# Design review: a nanobody against an SCP2 domain-containing protein

The target was an SCP2 domain-containing protein from Bacillaceae: MRERIDRFASEIQNKKHVLLLVNKLELCLKIEAESGTFYLSFKDGRVDFHETCMHAGYTASISGKDALLEQLFDGDLKLRQGVNMNHISTDCPFRSQLVLESLFYLARPLPV

Starting nanobody, numbered sequentially: QWQLVESGGGLVQAGGSLRLSCTASGFSISDFAMAWYRQTAGNEREWVAFINDDGDTAYAKSVKGRFTISRDNAKNTVYLQMNSLKPEDTAVYYCATFPVLGSDSPKAIYWGQGTPVTVSS

Predicted starting complex, target first:
């Protein structure tokens, strides 16, 4: 779980076109998995992986089984589809869910 | 009904140029980031070029310096100017939208139908 979230954050930071999309996102995302709780901070055009989210602003969460969350971070499961099928729970606003779904697609590792 | 329609593809000799257009209907592209992807048979779609809602651009390494993405929000159209074309640029080219927080969209990514480009040697 941790490895996939870290790879997701790293892929975003290494892709100029994705950073252009991220620069308008401000969100601290809590990821509640079977294996633990993890945090992604989106601020000032940056994505940072944390064990604790300390910001005083907006916080939202996504929850699911490890296998389904891993598919989400791998870009093999669409966030909106996972939510509609009750595989993923979230309190993210709908527009934030759409931006996040785009980021999960864009962060897929590129073939060499 | 939201649609993206690509046009301007065709057959061109190596070293030539083509200009692709992608026109949206049913929504305004002004609130969206736009991109071009391309796909050869049996392969995943490959990112080519990206333009944010504020006009900032990025390019794949294989096309940088040869391709230019631009947008005309008044015409609801995004363009891909392809210069110095190579046989390796042969693919079906797809236009795509990506929402930003200000976008009013029912889903995350919209794809066009594709326009084929063939570059002969």
């Amino acid at each position: 779980m941790r490895e996939r979230i870290d790879r997701f954050a790293s892929e975003i930071q290494n892709k100029k076109h994705v950073l252009l999309l991220v620069n308008k996102l401000e969100l601290c995302l809590k990821i509640e998995a079977e294996s633990g709780t993890f945090y992604l901070s989106f601020k000032d055009g940056r994505v940072d992986f944390h064990e604790t989210c300390m910001h005083a602003g907006y916080t939202a969460s996504i929850s699911g089984k490890d296998a389904l969350l891993e598919q989400l971070f791998d870009g093999d499961l669409k966030l909106r589809q996972g939510v509609n099928m009750n595989h993923i729970s979230t309190d993210c606003p709908f527009r934030s869910q759409l931006v996040l779904e785009s980021l999960f697609y864009l962060a897929r590792p590129l073939p060499v | 009904q939201w649609q993206l329609v690509e046009s301007g593809g065709g057959l061109v000799q190596a070293g030539g140029s083509l200009r692709l257009s992608c026109t949206a209907s049913g929504f305004s592209i002004s609130d969206f980031a736009m991109a071009w992807y391309r796909q050869t048979a049996g392969n995943e779609r490959e990112w080519v070029a990206f333009i944010n809602d504020d006009g900032d651009t990025a390019y794949a390494k294989s096309v940088k310096g040869r391709f230019t993405i631009s947008r005309d929000n008044a015409k609801n159209t995004v363009y891909l100017q392809m210069n110095s074309l190579k046989p390796e640029d042969t693919a079906v080219y797809y236009c795509a939208t990506f929402p930003v927080l200000g976008s009013d969209s029912p889903k995350a990514i919209y794809w066009g139908q594709g326009t084929p480009v063939t570059v002969s040697s």

All structures and binding outcomes here were computed, and none was measured experimentally.

## 1. Positions 102 and 104

The first candidate made two CDR3 swaps, G to Y at position 102 and D to E at position 104. Predicted binding was improved, and this became the working design. Y102, like the glycine, only grazed target R95, while the longer E104 kept the salt bridge to it. Binder F50 gained contact with target L21, but neither swap could be credited alone.

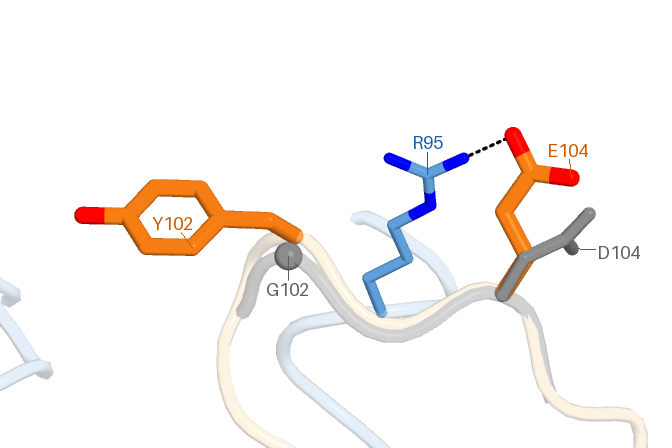
Swaps at 102 and 104 beside target R95, with old side chains gray, new ones orange and target residues blue. Dashes in these pictures mark polar contacts in a single prediction; some don't hold up in repeat predictions, and the text doesn't count them.

## 2. Positions 52 and 108

With N to F at position 52 in CDR2 and A to M at position 108 in CDR3, the candidate ranked far lower. N52 had lightly touched target L20 and K24, and A108 had rested against target L98 and E101. The complex could not be modelled reliably, perhaps because one site lacked room for a larger residue.

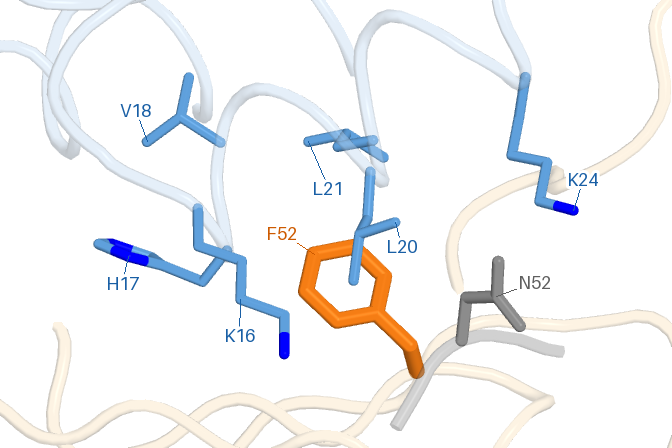
N to F at position 52, near target L20 and K24.

## 3. Positions 101 and 104

Swapping L to G at position 101 and E to D at position 104 left predicted binding essentially unchanged. Leucine's packing against target L25, S96 and V99 gave way to faint contact with R95 and V99, while D104 still paired with target R95. The leucine side chain therefore seemed dispensable, although the two CDR3 swaps could have offset each other. Neither was kept.

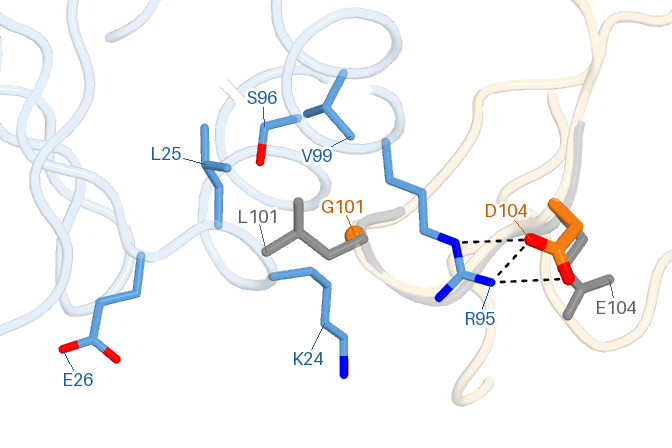
Swaps at 101 and 104, with target L25, R95, S96 and V99.

## 4. Positions 58 and 98

This candidate combined A to Y at position 58 in CDR2 with F to I at position 98 in CDR3, and was predicted to bind far worse. A58 had sat against target K16 and H17, and F98 against target L21 and L106. No dependable binding geometry emerged, so crowding at 58 and loss of the ring at 98 both remained possible causes.

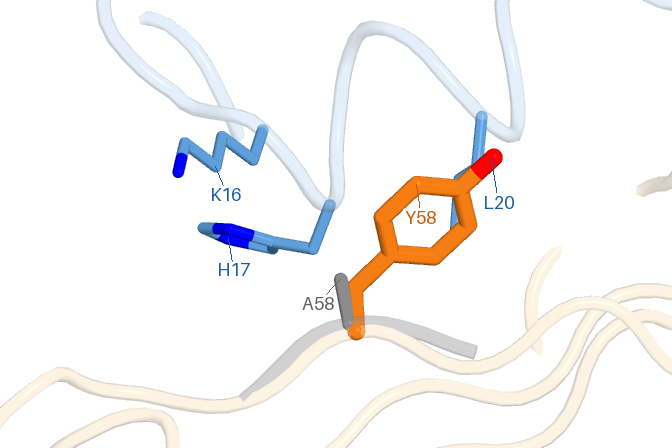
A to Y at position 58, overlaid on the earlier pose near target K16 and H17.

## 5. Positions 98 and 101

Predicted binding was greatly reduced by F to A at position 98 with L to V at position 101. Both swaps shortened hydrophobic CDR3 side chains, and the nanobody's placement became uncertain. Since position 101 had tolerated glycine in candidate 3, the likelier cause was removing the ring that had covered target L21 and L106.

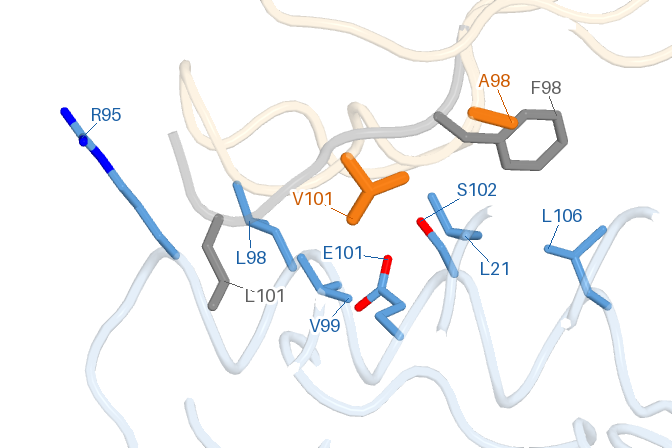
Swaps at 98 and 101, overlaid on the earlier pose with target L21, V99 and L106.

## 6. Positions 58 and 98

Pairing A to L at position 58 with F to E at position 98 ranked far lower and gave no trustworthy complex. Glutamate probably suited target L21 and L106 poorly, since burying a charge among leucines is costly. Leucine may also have been too large for alanine's place beside target K16 and H17.

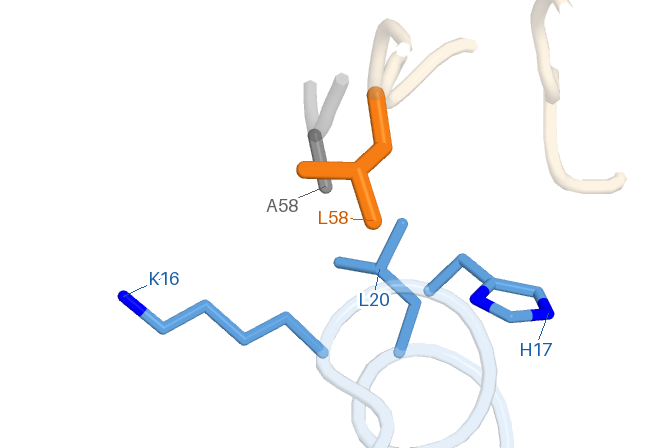
A to L at position 58, beside target K16, H17 and L20.

## 7. Positions 100 and 108

The CDR3 swaps V to Y at position 100 and A to L at position 108 sharply reduced predicted binding. Y100 kept valine's contact with target K24, reached L21 and hydrogen-bonded to the L20 backbone. L108 added target R80 to alanine's partners, L98 and E101, and binder F98 gained target Y105. These added contacts did not explain the decline.

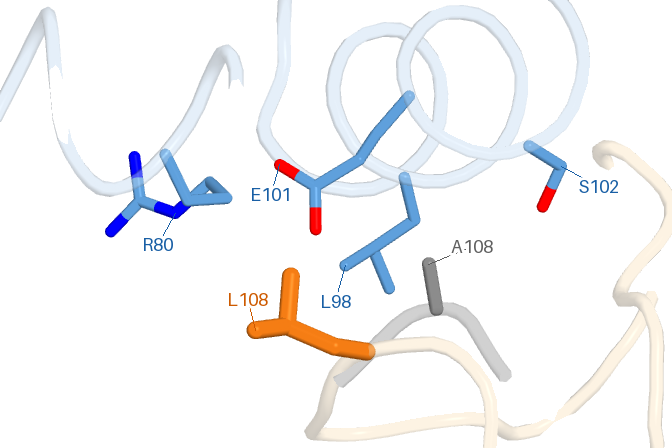
A to L at position 108, with target R80, L98 and E101.

## 8. Positions 56 and 99

A candidate carrying D to E at position 56 in CDR2 and P to F at position 99 in CDR3 was predicted to bind much worse. D56 had lain against target L20, and P99 against target L98; their replacements could not be placed with confidence. Proline restricts the backbone, so its loss may have disturbed the loop's shape.

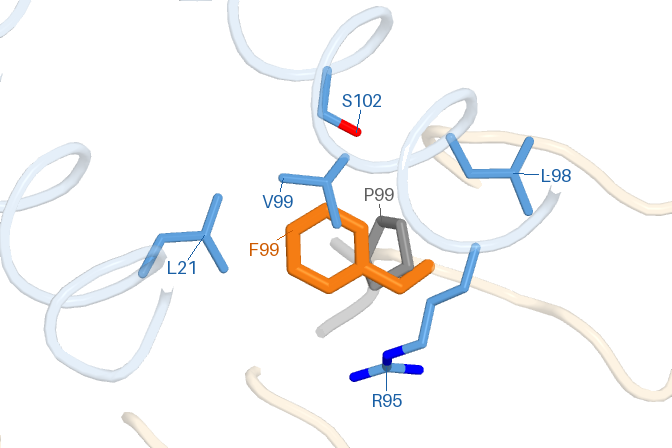
P to F at position 99, near target L98 and V99.

## 9. Positions 103 and 104

After S to Y at position 103 and E to M at position 104, predicted binding was strongly reduced. Both original CDR3 residues had met target R95, the serine lightly and the glutamate through a salt bridge. The new arrangement was uncertain, but neutral methionine could not supply that charge pairing, which plausibly contributed.

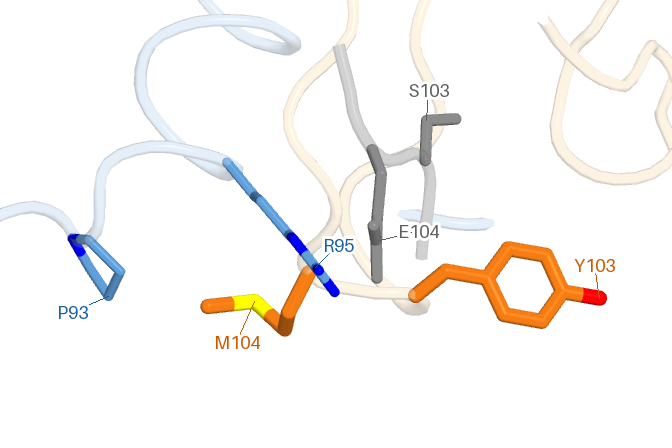
Swaps at 103 and 104, overlaid on the earlier pose beside target P93 and R95.

## 10. Positions 98 and 101

Swapping F to L at position 98 and L to F at position 101 ranked far lower, with no reliable fit to the target. The exchange preserved CDR3's composition, suggesting that the ring's location mattered. Leucine may have covered target L21 and L106 less well, or phenylalanine may have crowded target L25 and V99.

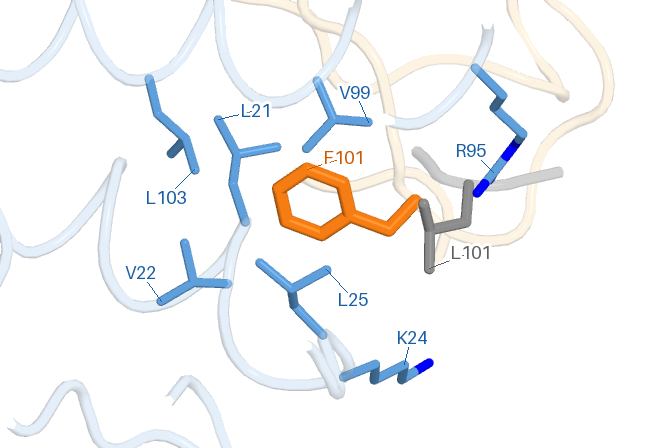
L to F at position 101, among target L25, R95 and V99.

## 11. Positions 100 and 102

With V to T at position 100 and Y to G at position 102, the candidate ranked higher and became the working design. The more polar T100 gave up valine's packing against target K24 and only brushed target V99. G102, like the tyrosine, made slight contact with target R95.

The gains lay elsewhere: binder E46 met target P111, binder F50 reached target L106, and binder T57 formed a backbone hydrogen bond to target K16. A less bulky, more flexible CDR3 may have let the nanobody settle differently, though neither swap was tested alone.

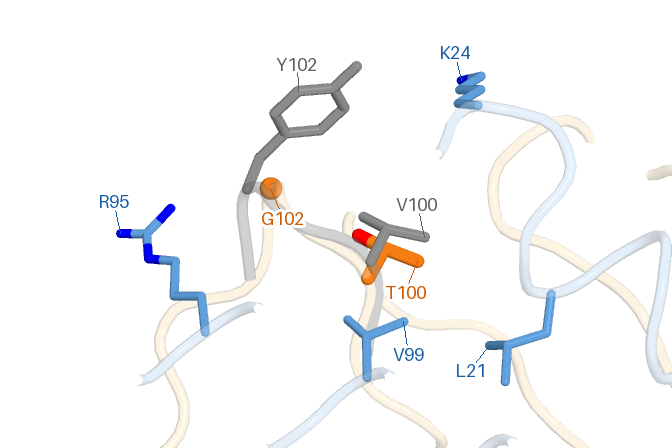
Swaps at 100 and 102, with target K24, R95 and V99.

## 12. Positions 58 and 105

Next came A to V at position 58 in CDR2 and S to L at position 105 in CDR3, which ranked far below the new working design. A58 had nestled against target K16 and H17, while binder S105 had skimmed target F94 and L98. No convincing complex formed in the model, again consistent with limited room at 58.

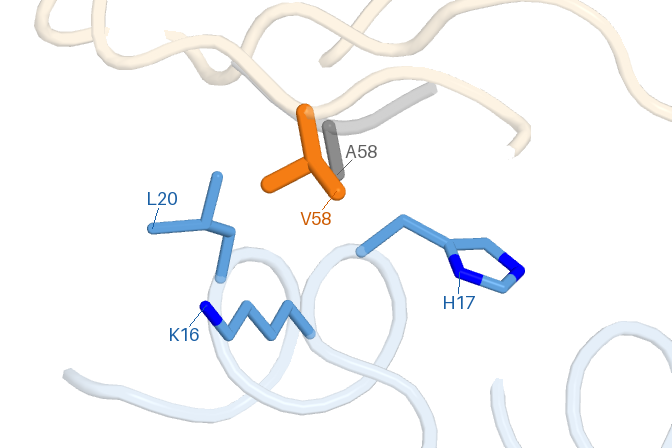
A to V at position 58, near target K16, H17 and L20.

## 13. Positions 99 and 107

The candidate with P to K at position 99 and K to A at position 107 was predicted to bind far worse. In CDR3, P99 had leaned on target L98, which K107 had scarcely reached. The resulting geometry was unresolved, but a flexible, charged lysine seemed a poor substitute for proline beside that leucine.

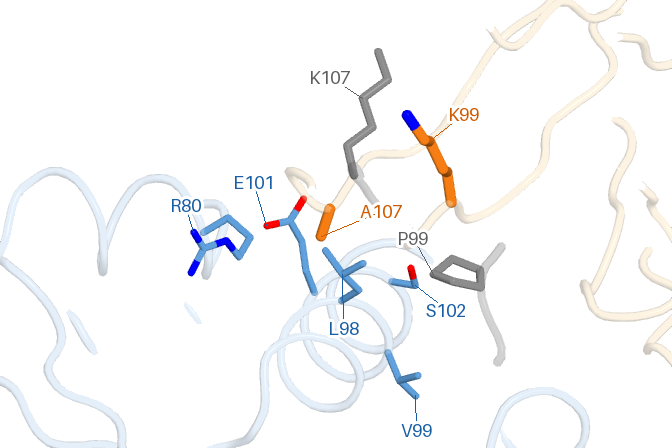
Swaps at 99 and 107, overlaid on the earlier pose around target L98.

## 14. Positions 103 and 109

Together, S to D at position 103 and I to H at position 109 greatly reduced predicted binding. These CDR3 sites had supplied a backbone hydrogen bond to target R95 and packing against target Y105, respectively. Polar histidine may have served the latter poorly, though without a credible model the cause stayed open.

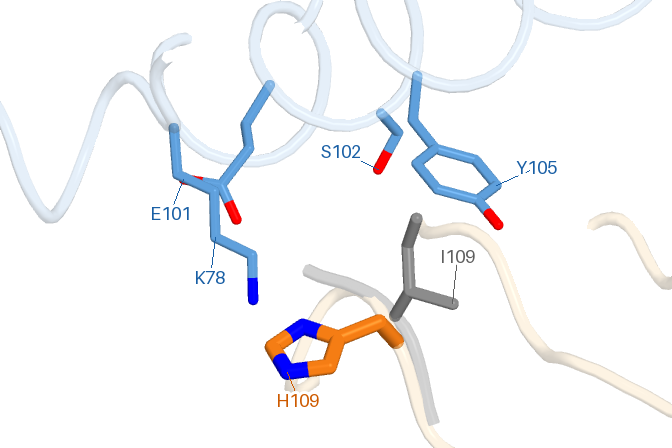
I to H at position 109, overlaid on the earlier pose near target S102 and Y105.

## 15. Positions 50 and 53

Two CDR2 swaps, F to M at position 50 and D to Y at position 53, ranked far lower. M50 retained target H17, L20 and L21 but lost L106, and Y53 replaced a salt bridge to target K24 with a glancing touch. Binder Y37, E46 and T57 lost their respective contacts with target Y105, P111 and K16, and binder K64 came near the like-charged target K16. The disturbance thus appeared to spread across the interface.

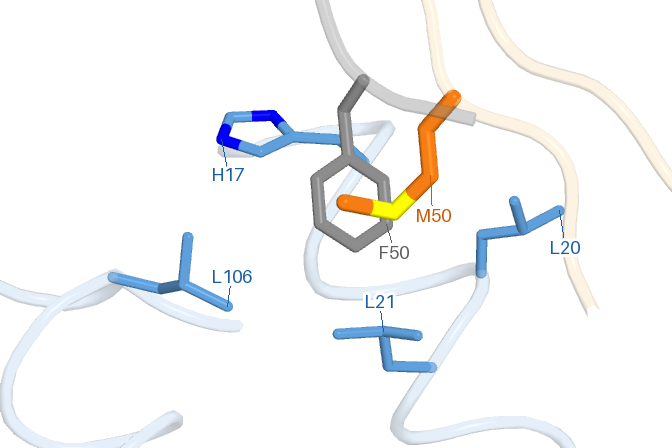
F to M at position 50, with target H17, L20, L21 and L106.

## 16. Positions 98 and 109

Predicted binding was much reduced with F to I at position 98 and I to Y at position 109, both in CDR3. F98 had contacted target S102, Y105 and L106, whereas I98 met L21 and L106. Y109 kept target Y105 and added S102. Binder F50, N52 and T57 lost contacts with target L106, L20 and K16 respectively, suggesting that CDR3 packing influenced how CDR2 sat.

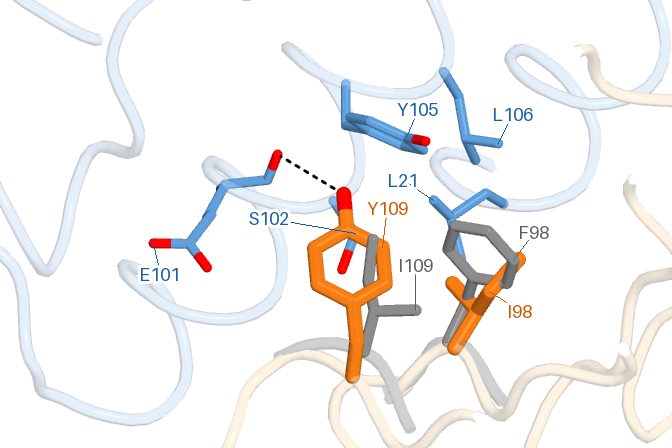
Swaps at 98 and 109, with target L21, S102, Y105 and L106.

## The final design and what the target wants

Candidate 11 was the best overall and ranked far higher than the start. Its net swaps were V to T at position 100 and D to E at position 104.

Final sequence: QWQLVESGGGLVQAGGSLRLSCTASGFSISDFAMAWYRQTAGNEREWVAFINDDGDTAYAKSVKGRFTISRDNAKNTVYLQMNSLKPEDTAVYYCATFPTLGSESPKAIYWGQGTPVTVSS

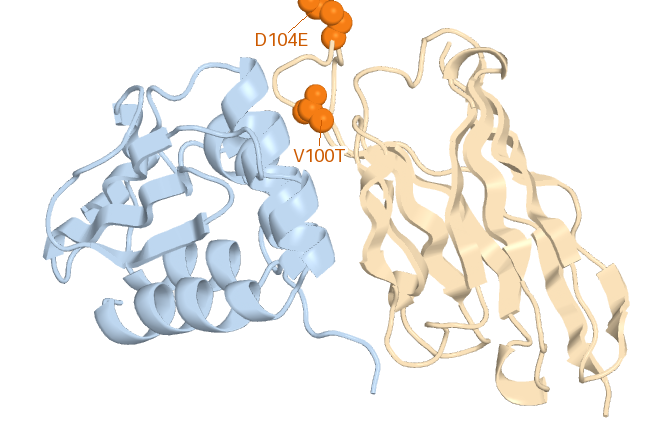
The final complex, target pale blue and binder pale orange, with side chains that differ from the start as orange spheres.

The confidently modelled interface had a hydrophobic core. The predictions favored aromatic rings at binder 50, against target H17, L20, L21 and L106, and at binder 98, against target S102, Y105 and L106. They also favored keeping proline at binder 99, small residues at 58 and 108, and binder Y37, I109 and W111 around target Y105.

Around that core, the favored design matched the target's basic residues with acids: binder D53 and D54 for K24, E104 for R95, and E44 for R108. Threonine with glycine was preferred at binder 100 and 102, while 101 appeared able to shrink.

The predictions argued against replacing binder F98 or P99, enlarging A58 or A108, or removing the acids at 53 and 104. Because every candidate carried paired swaps, these single-position preferences remained inferences.